User: A cysteine sits among the acidic and oily side chains of a site on this NifU family protein from Actinomycetota. What suits that surface?

Target sequence: MSDTGQVASALDEFRRTLRLDDADLEVVGVDGGTVSLRLVLGPEACEECVLPKDMLETVLLQRLRREDDAVSAVVVDDPRVA

Starting minibinder: QDETDEIVELAFRAFREFLRRKMRDEESTEFYYELFKAIVEYFEEKRKEGGESDEEYVEDVRKFIRFFVKLIEFHLEEERRKQ

Backbone model:
Amino acid sequence: MSDTGQVASALDEFRRTLRLDDADLEVVGVDGGTVSLRLVLGPEACEECVLPKDMLETVLLQRLRREDDAVSAVVVDDPRVA
Amino acid sequence: QDETDEIVELAFRAFREFLRRKMRDEESTEFYYELFKAIVEYFEEKRKEGGESDEEYVEDVRKFIRFFVKLIEFHLEEERRKQ
């Protein structure tokens, strides 16, 4: 999975779920087996409603590996973590 | 023998049954069961490591269940619209 468009498409259901809490994911890049994402929190976001970083990374990895088992890691840039 | 651990284990069992009923005939059933299993394993490993309070553990479980219910609901609605 070497295309950010393919990653964005694969995550559509997860992104729509996050939008219920005024949150979203941006695809930062794909480098080898690592997919880099950014958690985006809107002005009305319920930050404490959104899964912790490590849980997000776990669920997203499971989803992306379903599409391409060459994906070995997901890293989320999470503004809630300093 | 931690009552919190027992309550969470019962919640996981109940939610697994809920998934089975909701996803019984869906094409993507295997993925959602595997995702649930992966997260339960994540919680079990994190609990073994220690360092979290009972309240933190329960809250993280609650967040996961809420997220997963919503994810399933969206998936099922999308599948119905296609048909």

Model: The binder lays its second and third helices across the site, with hydrophobic residues in the middle and charged ones around them. All structures and binding effects here are computed and would need checking by experiment. Each variant is compared with the reference, the best design so far.

User: What if the binder changes alanine 38 to valine, phenylalanine 43 to tryptophan and phenylalanine 67 to tyrosine?

Model: Predicted affinity decreases sharply. In the reference, Ala38 meets target Gln62, Phe43 meets target Met55, and Phe67 nestles among target Phe14, Thr17, Leu18 and Leu51. The variant has no reliable placement, so crowding is only a guess.

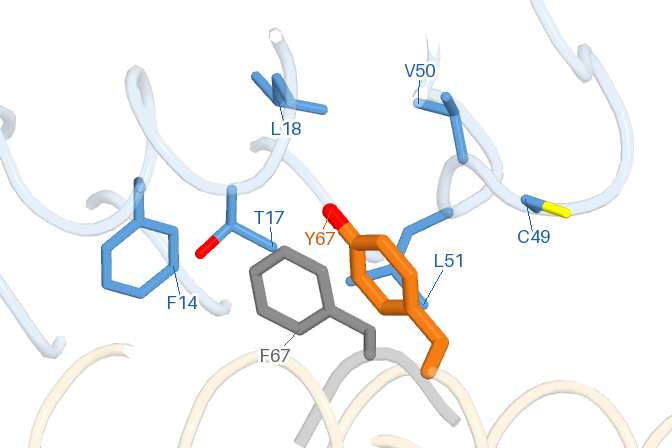
Phenylalanine 67 to tyrosine near target Phe14, Leu18 and Leu51, with the old side chain gray, the new orange and the target blue. These views use one predicted model apiece and draw its polar contacts as dashes; some don't hold up in repeat predictions, and the text doesn't count them.

User: And tyrosine 57 to valine, phenylalanine 67 to threonine and phenylalanine 74 to valine?

Model: The modelled interaction gets weaker. Thr67 keeps only target Leu51, while Val74 trades target Leu20 for Glu13. Position 57 makes no lasting contact either way. The smaller side chains probably cover the hydrophobic patch less well.

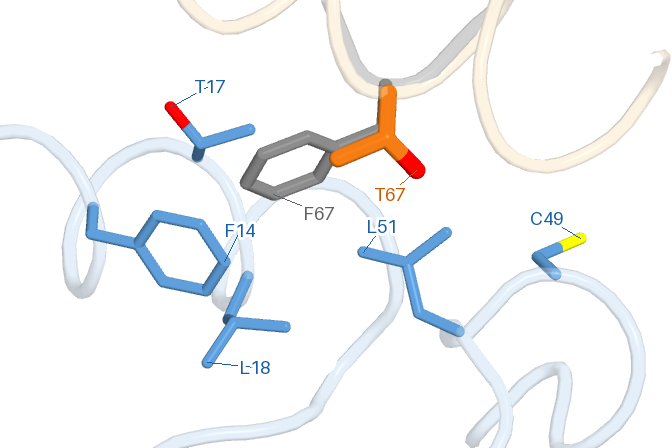
Phenylalanine 67 to threonine beside target Phe14, Leu18 and Leu51.

User: What about phenylalanine 31 to methionine, leucine 35 to methionine and tyrosine 42 to phenylalanine?

Model: Together they are predicted to be neutral, and the reference stays. Along the second helix, Met31 loses target Gln62, Met35 adds target Phe14, and Phe42 keeps its packing but cannot hydrogen-bond to target Asp54. Gains and losses may cancel.

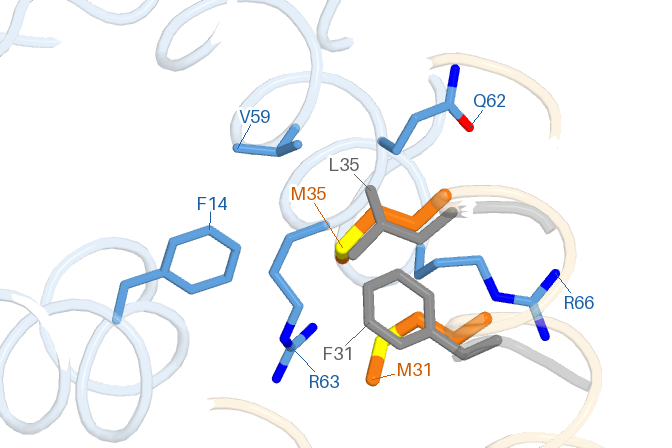
Leucine 35 and phenylalanine 31, each to methionine, near target Phe14, Val59 and Gln62.

User: Leucine 71 to phenylalanine with histidine 75 to serine?

Model: This pair is predicted to impair binding severely. Leu71 rests against target Glu13 and Phe14, and His75 hydrogen-bonds to that glutamate. The variant's position is too uncertain to show what replaces them.

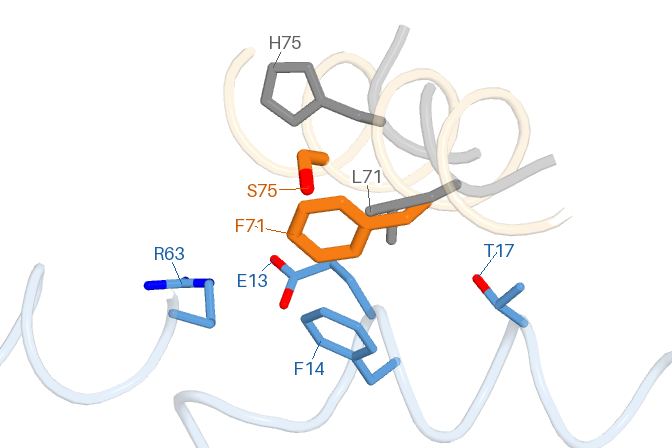
Leucine 71 to phenylalanine and histidine 75 to serine beside target Glu13 and Phe14.

User: Aspartate 60 to asparagine with glutamate 78 to lysine?

Model: Predicted affinity increases, and both mutations enter the reference. Asp60 only grazes target Pro52 and Met55, whereas Asn60 settles against them. Position 78 switches its salt bridge from target Arg16 to Glu13. Shedding negative charge may suit this acidic target, though neither mutation is tested alone.

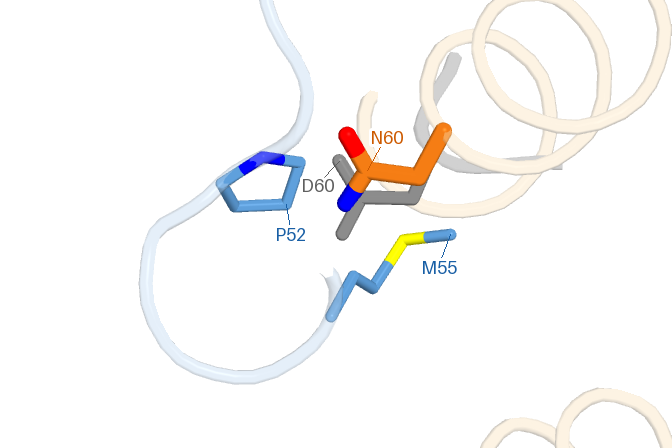
Aspartate 60 to asparagine beside target Pro52 and Met55.

User: How do glutamate 30 to alanine and arginine 66 to serine fare?

Model: They are predicted to be strongly deleterious. Binder Arg66 pairs with target Asp21, a salt bridge serine cannot make. Ala30 gives up just a faint contact with the target's own Arg66, so the lost bridge seems the likelier cause.

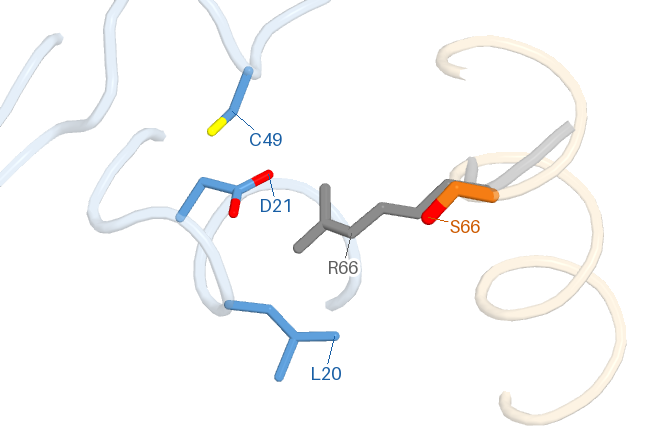
Arginine 66 to serine near target Leu20, Asp21 and Cys49.

User: Phenylalanine 64 to tyrosine and phenylalanine 74 to leucine?

Model: The modelled interaction gets much weaker. In the reference, Phe64 touches target Met55, and Phe74 spans target Arg16, Thr17 and Leu20. No trustworthy arrangement emerges to explain the loss.

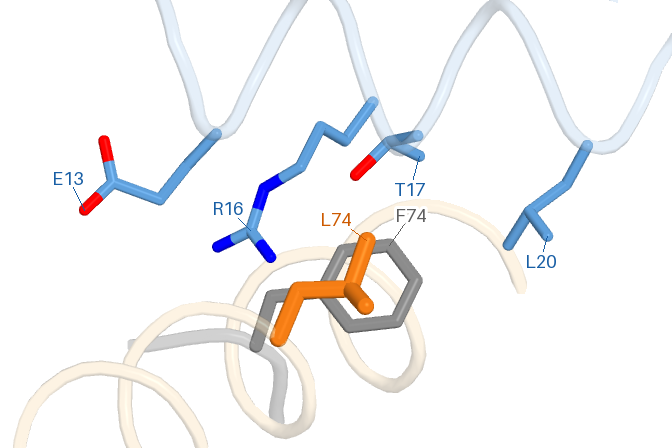
Phenylalanine 74 to leucine beside target Arg16, Thr17 and Leu20.

User: Isoleucine 7 to phenylalanine, serine 28 to aspartate and phenylalanine 67 to threonine?

Model: Predicted affinity falls steeply, with no dependable binding geometry. Ile7 lies outside the interface in the first helix, and Ser28 only brushes target Arg66. Removing Phe67 from its hydrophobic patch is a plausible cause.

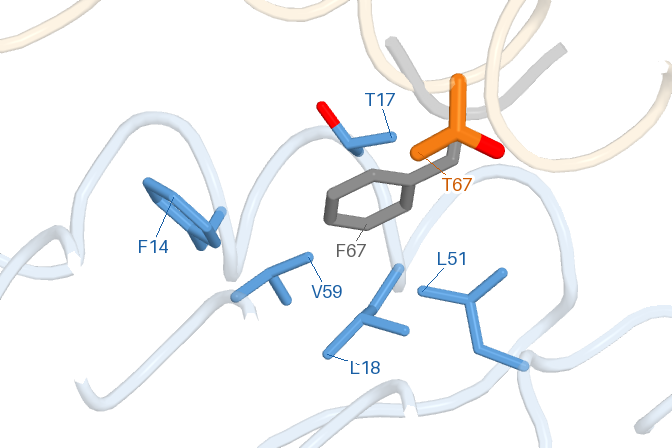
Phenylalanine 67 to threonine near target Phe14 and Leu51, with the variant overlaid on the reference pose.

User: Lysine 63 to arginine, lysine 70 to phenylalanine and leucine 71 to phenylalanine?

Model: These are predicted to impair binding greatly. Lys63 hydrogen-bonds to the backbone of target Glu48, Lys70 lies against target Leu20, and Leu71 meets target Phe14. The new rings may not fit, but their contacts are unresolved.

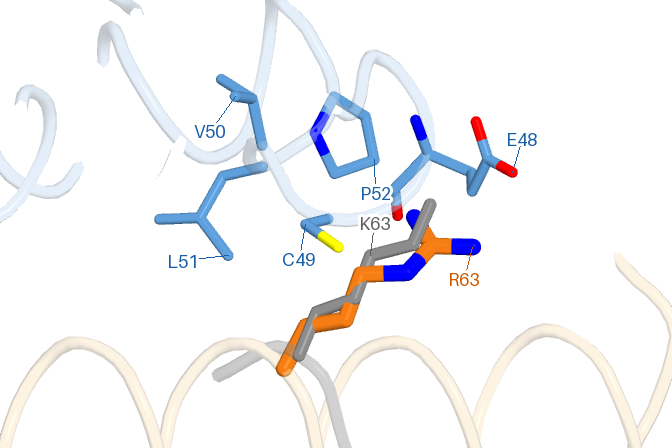
Lysine 63 to arginine beside target Glu48 and Cys49.

User: Tyrosine 42 to leucine, phenylalanine 67 to leucine and lysine 70 to valine?

Model: Modelled binding is far weaker, and the complex is poorly defined. Leu42 lacks the hydroxyl that bonds to target Asp54, while Leu67 and Val70 offer less reach toward target Leu18 and Leu20. Being hydrophobic may not be enough.

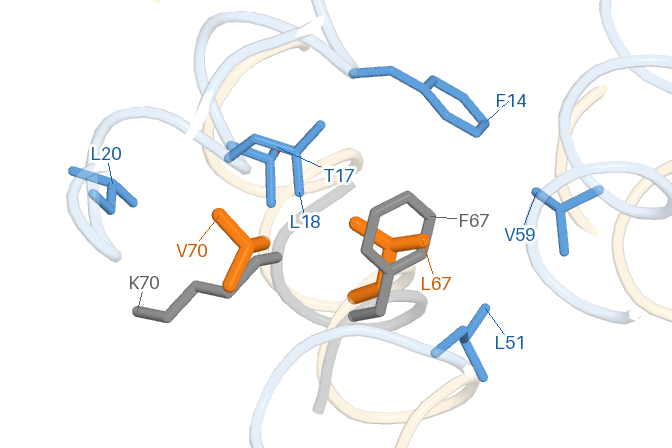
Phenylalanine 67 to leucine and lysine 70 to valine near target Phe14, Leu18 and Leu20.

User: What of glutamate 34 to threonine and phenylalanine 64 to aspartate?

Model: Predicted affinity decreases greatly, and the binder shifts. Thr34 loses a glancing contact with target Gln62, and Asp64 leaves target Met55. A carboxylate is probably a poor partner for that oily side chain.

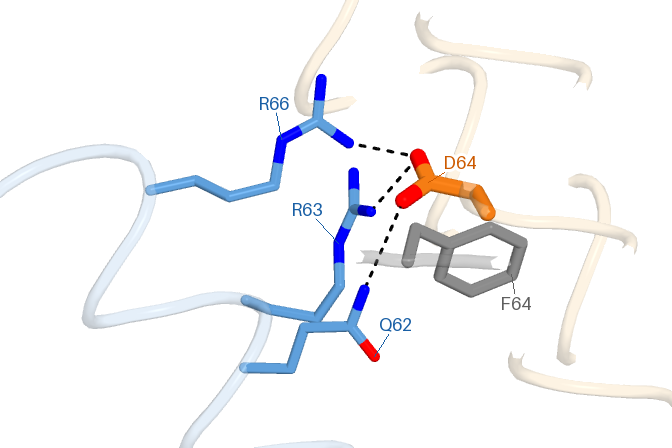
Phenylalanine 64 to aspartate with target Gln62, Arg63 and Arg66, the old binder overlaid on the new pose.

User: Lysine 70 to histidine, leucine 71 to methionine and phenylalanine 74 to glutamate?

Model: The combination is predicted to be deleterious. His70 keeps target Leu20, and Met71 trades target Glu13 for Thr17. Glu74 forms a salt bridge with target Arg16 but gives up target Thr17 and Leu20, while binder Glu77 loses its own bridge to that arginine. New polar contacts apparently fail to repay the lost packing.

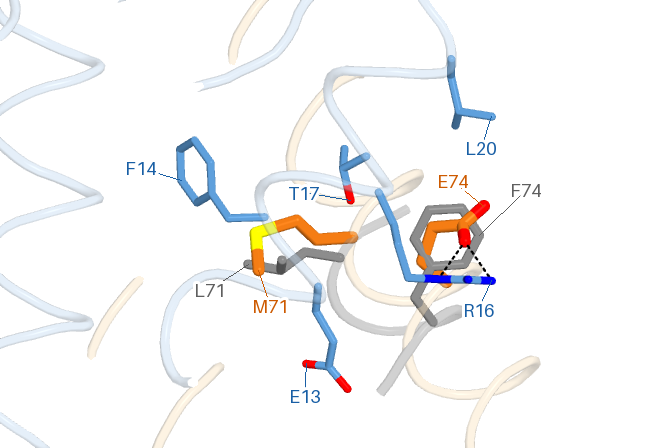
Phenylalanine 74 to glutamate and leucine 71 to methionine near target Phe14, Arg16 and Thr17.

User: Arginine 66 to serine with glutamate 77 to aspartate?

Model: The modelled interaction weakens sharply. Their respective salt bridges to target Asp21 and Arg16 disappear. Aspartate keeps the charge at position 77 but seems too short to reach.

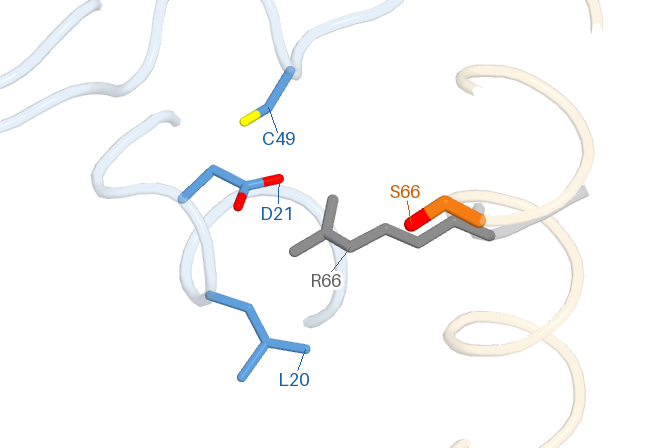
Arginine 66 to serine beside target Leu20 and Asp21.

User: Lysine 63 to tyrosine with leucine 71 to phenylalanine?

Model: A large decrease in affinity is predicted. Tyr63 exchanges the hydrogen bond to target Glu48 for one to Asp21 and touches target Cys49, while Phe71 retains target Glu13 and Phe14. These contacts don't explain the loss, although each variant so far containing Phe71 fares badly.

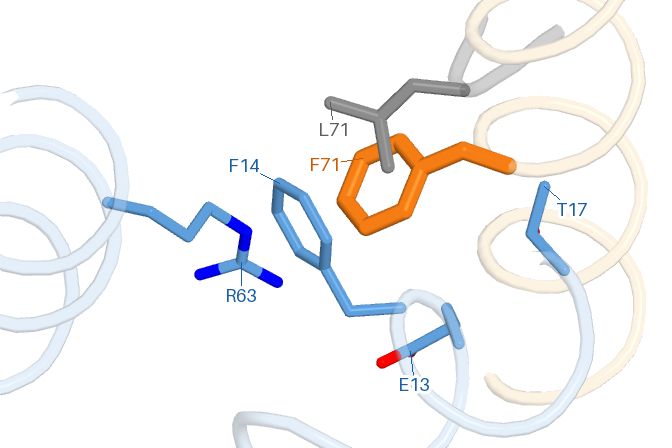
Leucine 71 to phenylalanine beside target Glu13 and Phe14.

User: Serine 28 to tryptophan, histidine 75 to asparagine and glutamate 77 to asparagine?

Model: This set is predicted to be highly deleterious. Trp28 finds no stable partner, and Asn75 moves against target Glu13. Asn77 loses the bridge to target Arg16, which now lies near binder Lys78, suggesting repulsion between positive charges.

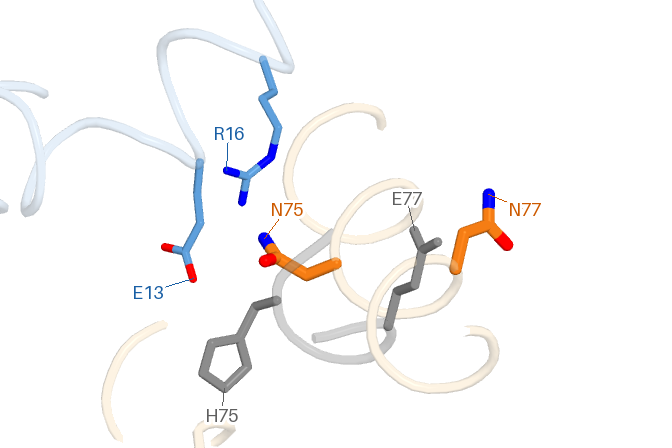
Histidine 75 and glutamate 77, each to asparagine, near target Glu13 and Arg16.

User: Glutamate 34 to asparagine, leucine 71 to aspartate and phenylalanine 74 to tyrosine?

Model: Predicted affinity drops heavily, leaving no credible placement. Glu34 hardly reaches target Gln62, but Leu71 and Phe74 cover the target helix carrying Glu13 and Phe14. Asp71 would plausibly be unwelcome beside that acid and ring.

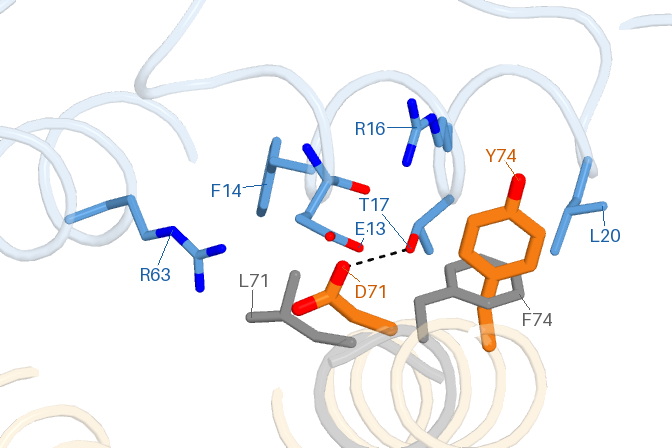
Phenylalanine 74 to tyrosine and leucine 71 to aspartate near target Glu13, Phe14 and Arg16.

User: Serine 28 to aspartate, serine 53 to threonine and lysine 63 to leucine?

Model: These are predicted to improve binding, and all three join the reference. Asp28 turns a faint contact with target Arg66 into a salt bridge. Leu63 gives up the hydrogen bond to target Glu48 and rests against the fairly nonpolar target Cys49. Loop position 53 stays off the interface. Either new contact could account for the gain.

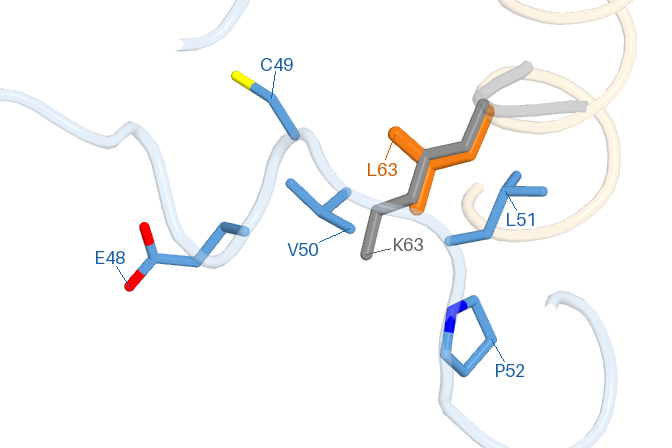
Lysine 63 to leucine beside target Glu48 and Cys49.

User: Which design is best overall, and what does this target want?

Model: That latest reference leads in the predictions, carrying Asp28, Thr53, Asn60, Leu63 and Lys78: QDETDEIVELAFRAFREFLRRKMRDEEDTEFYYELFKAIVEYFEEKRKEGGETDEEYVENVRLFIRFFVKLIEFHLEKERRKQ

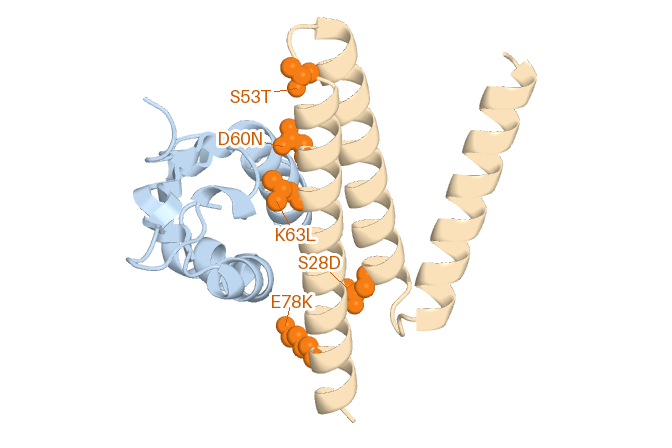
The final complex, with the target pale blue, the binder pale orange and mutated side chains as orange spheres.

The predictions favor keeping the binder's hydrophobic center: Phe64 on target Met55, Phe67 among target Phe14, Leu18 and Leu51, Leu71 on target Phe14, and Phe74 across target Thr17 and Leu20. Nearby, they favor neutral Asn60 and nonpolar Leu63, while binder positions 31, 35 and 42 tolerate conservative hydrophobic replacements.

At the rim they favor complementary charges, with binder Asp28, Arg66, Glu77 and Lys78 facing target Arg66, Asp21, Arg16 and Glu13, respectively. Because the mutations come in groups, individual preferences remain inferences. The pattern argues against shrinking or charging the central rings, putting a ring at position 71, or shortening the side chains that reach target Asp21 and Arg16.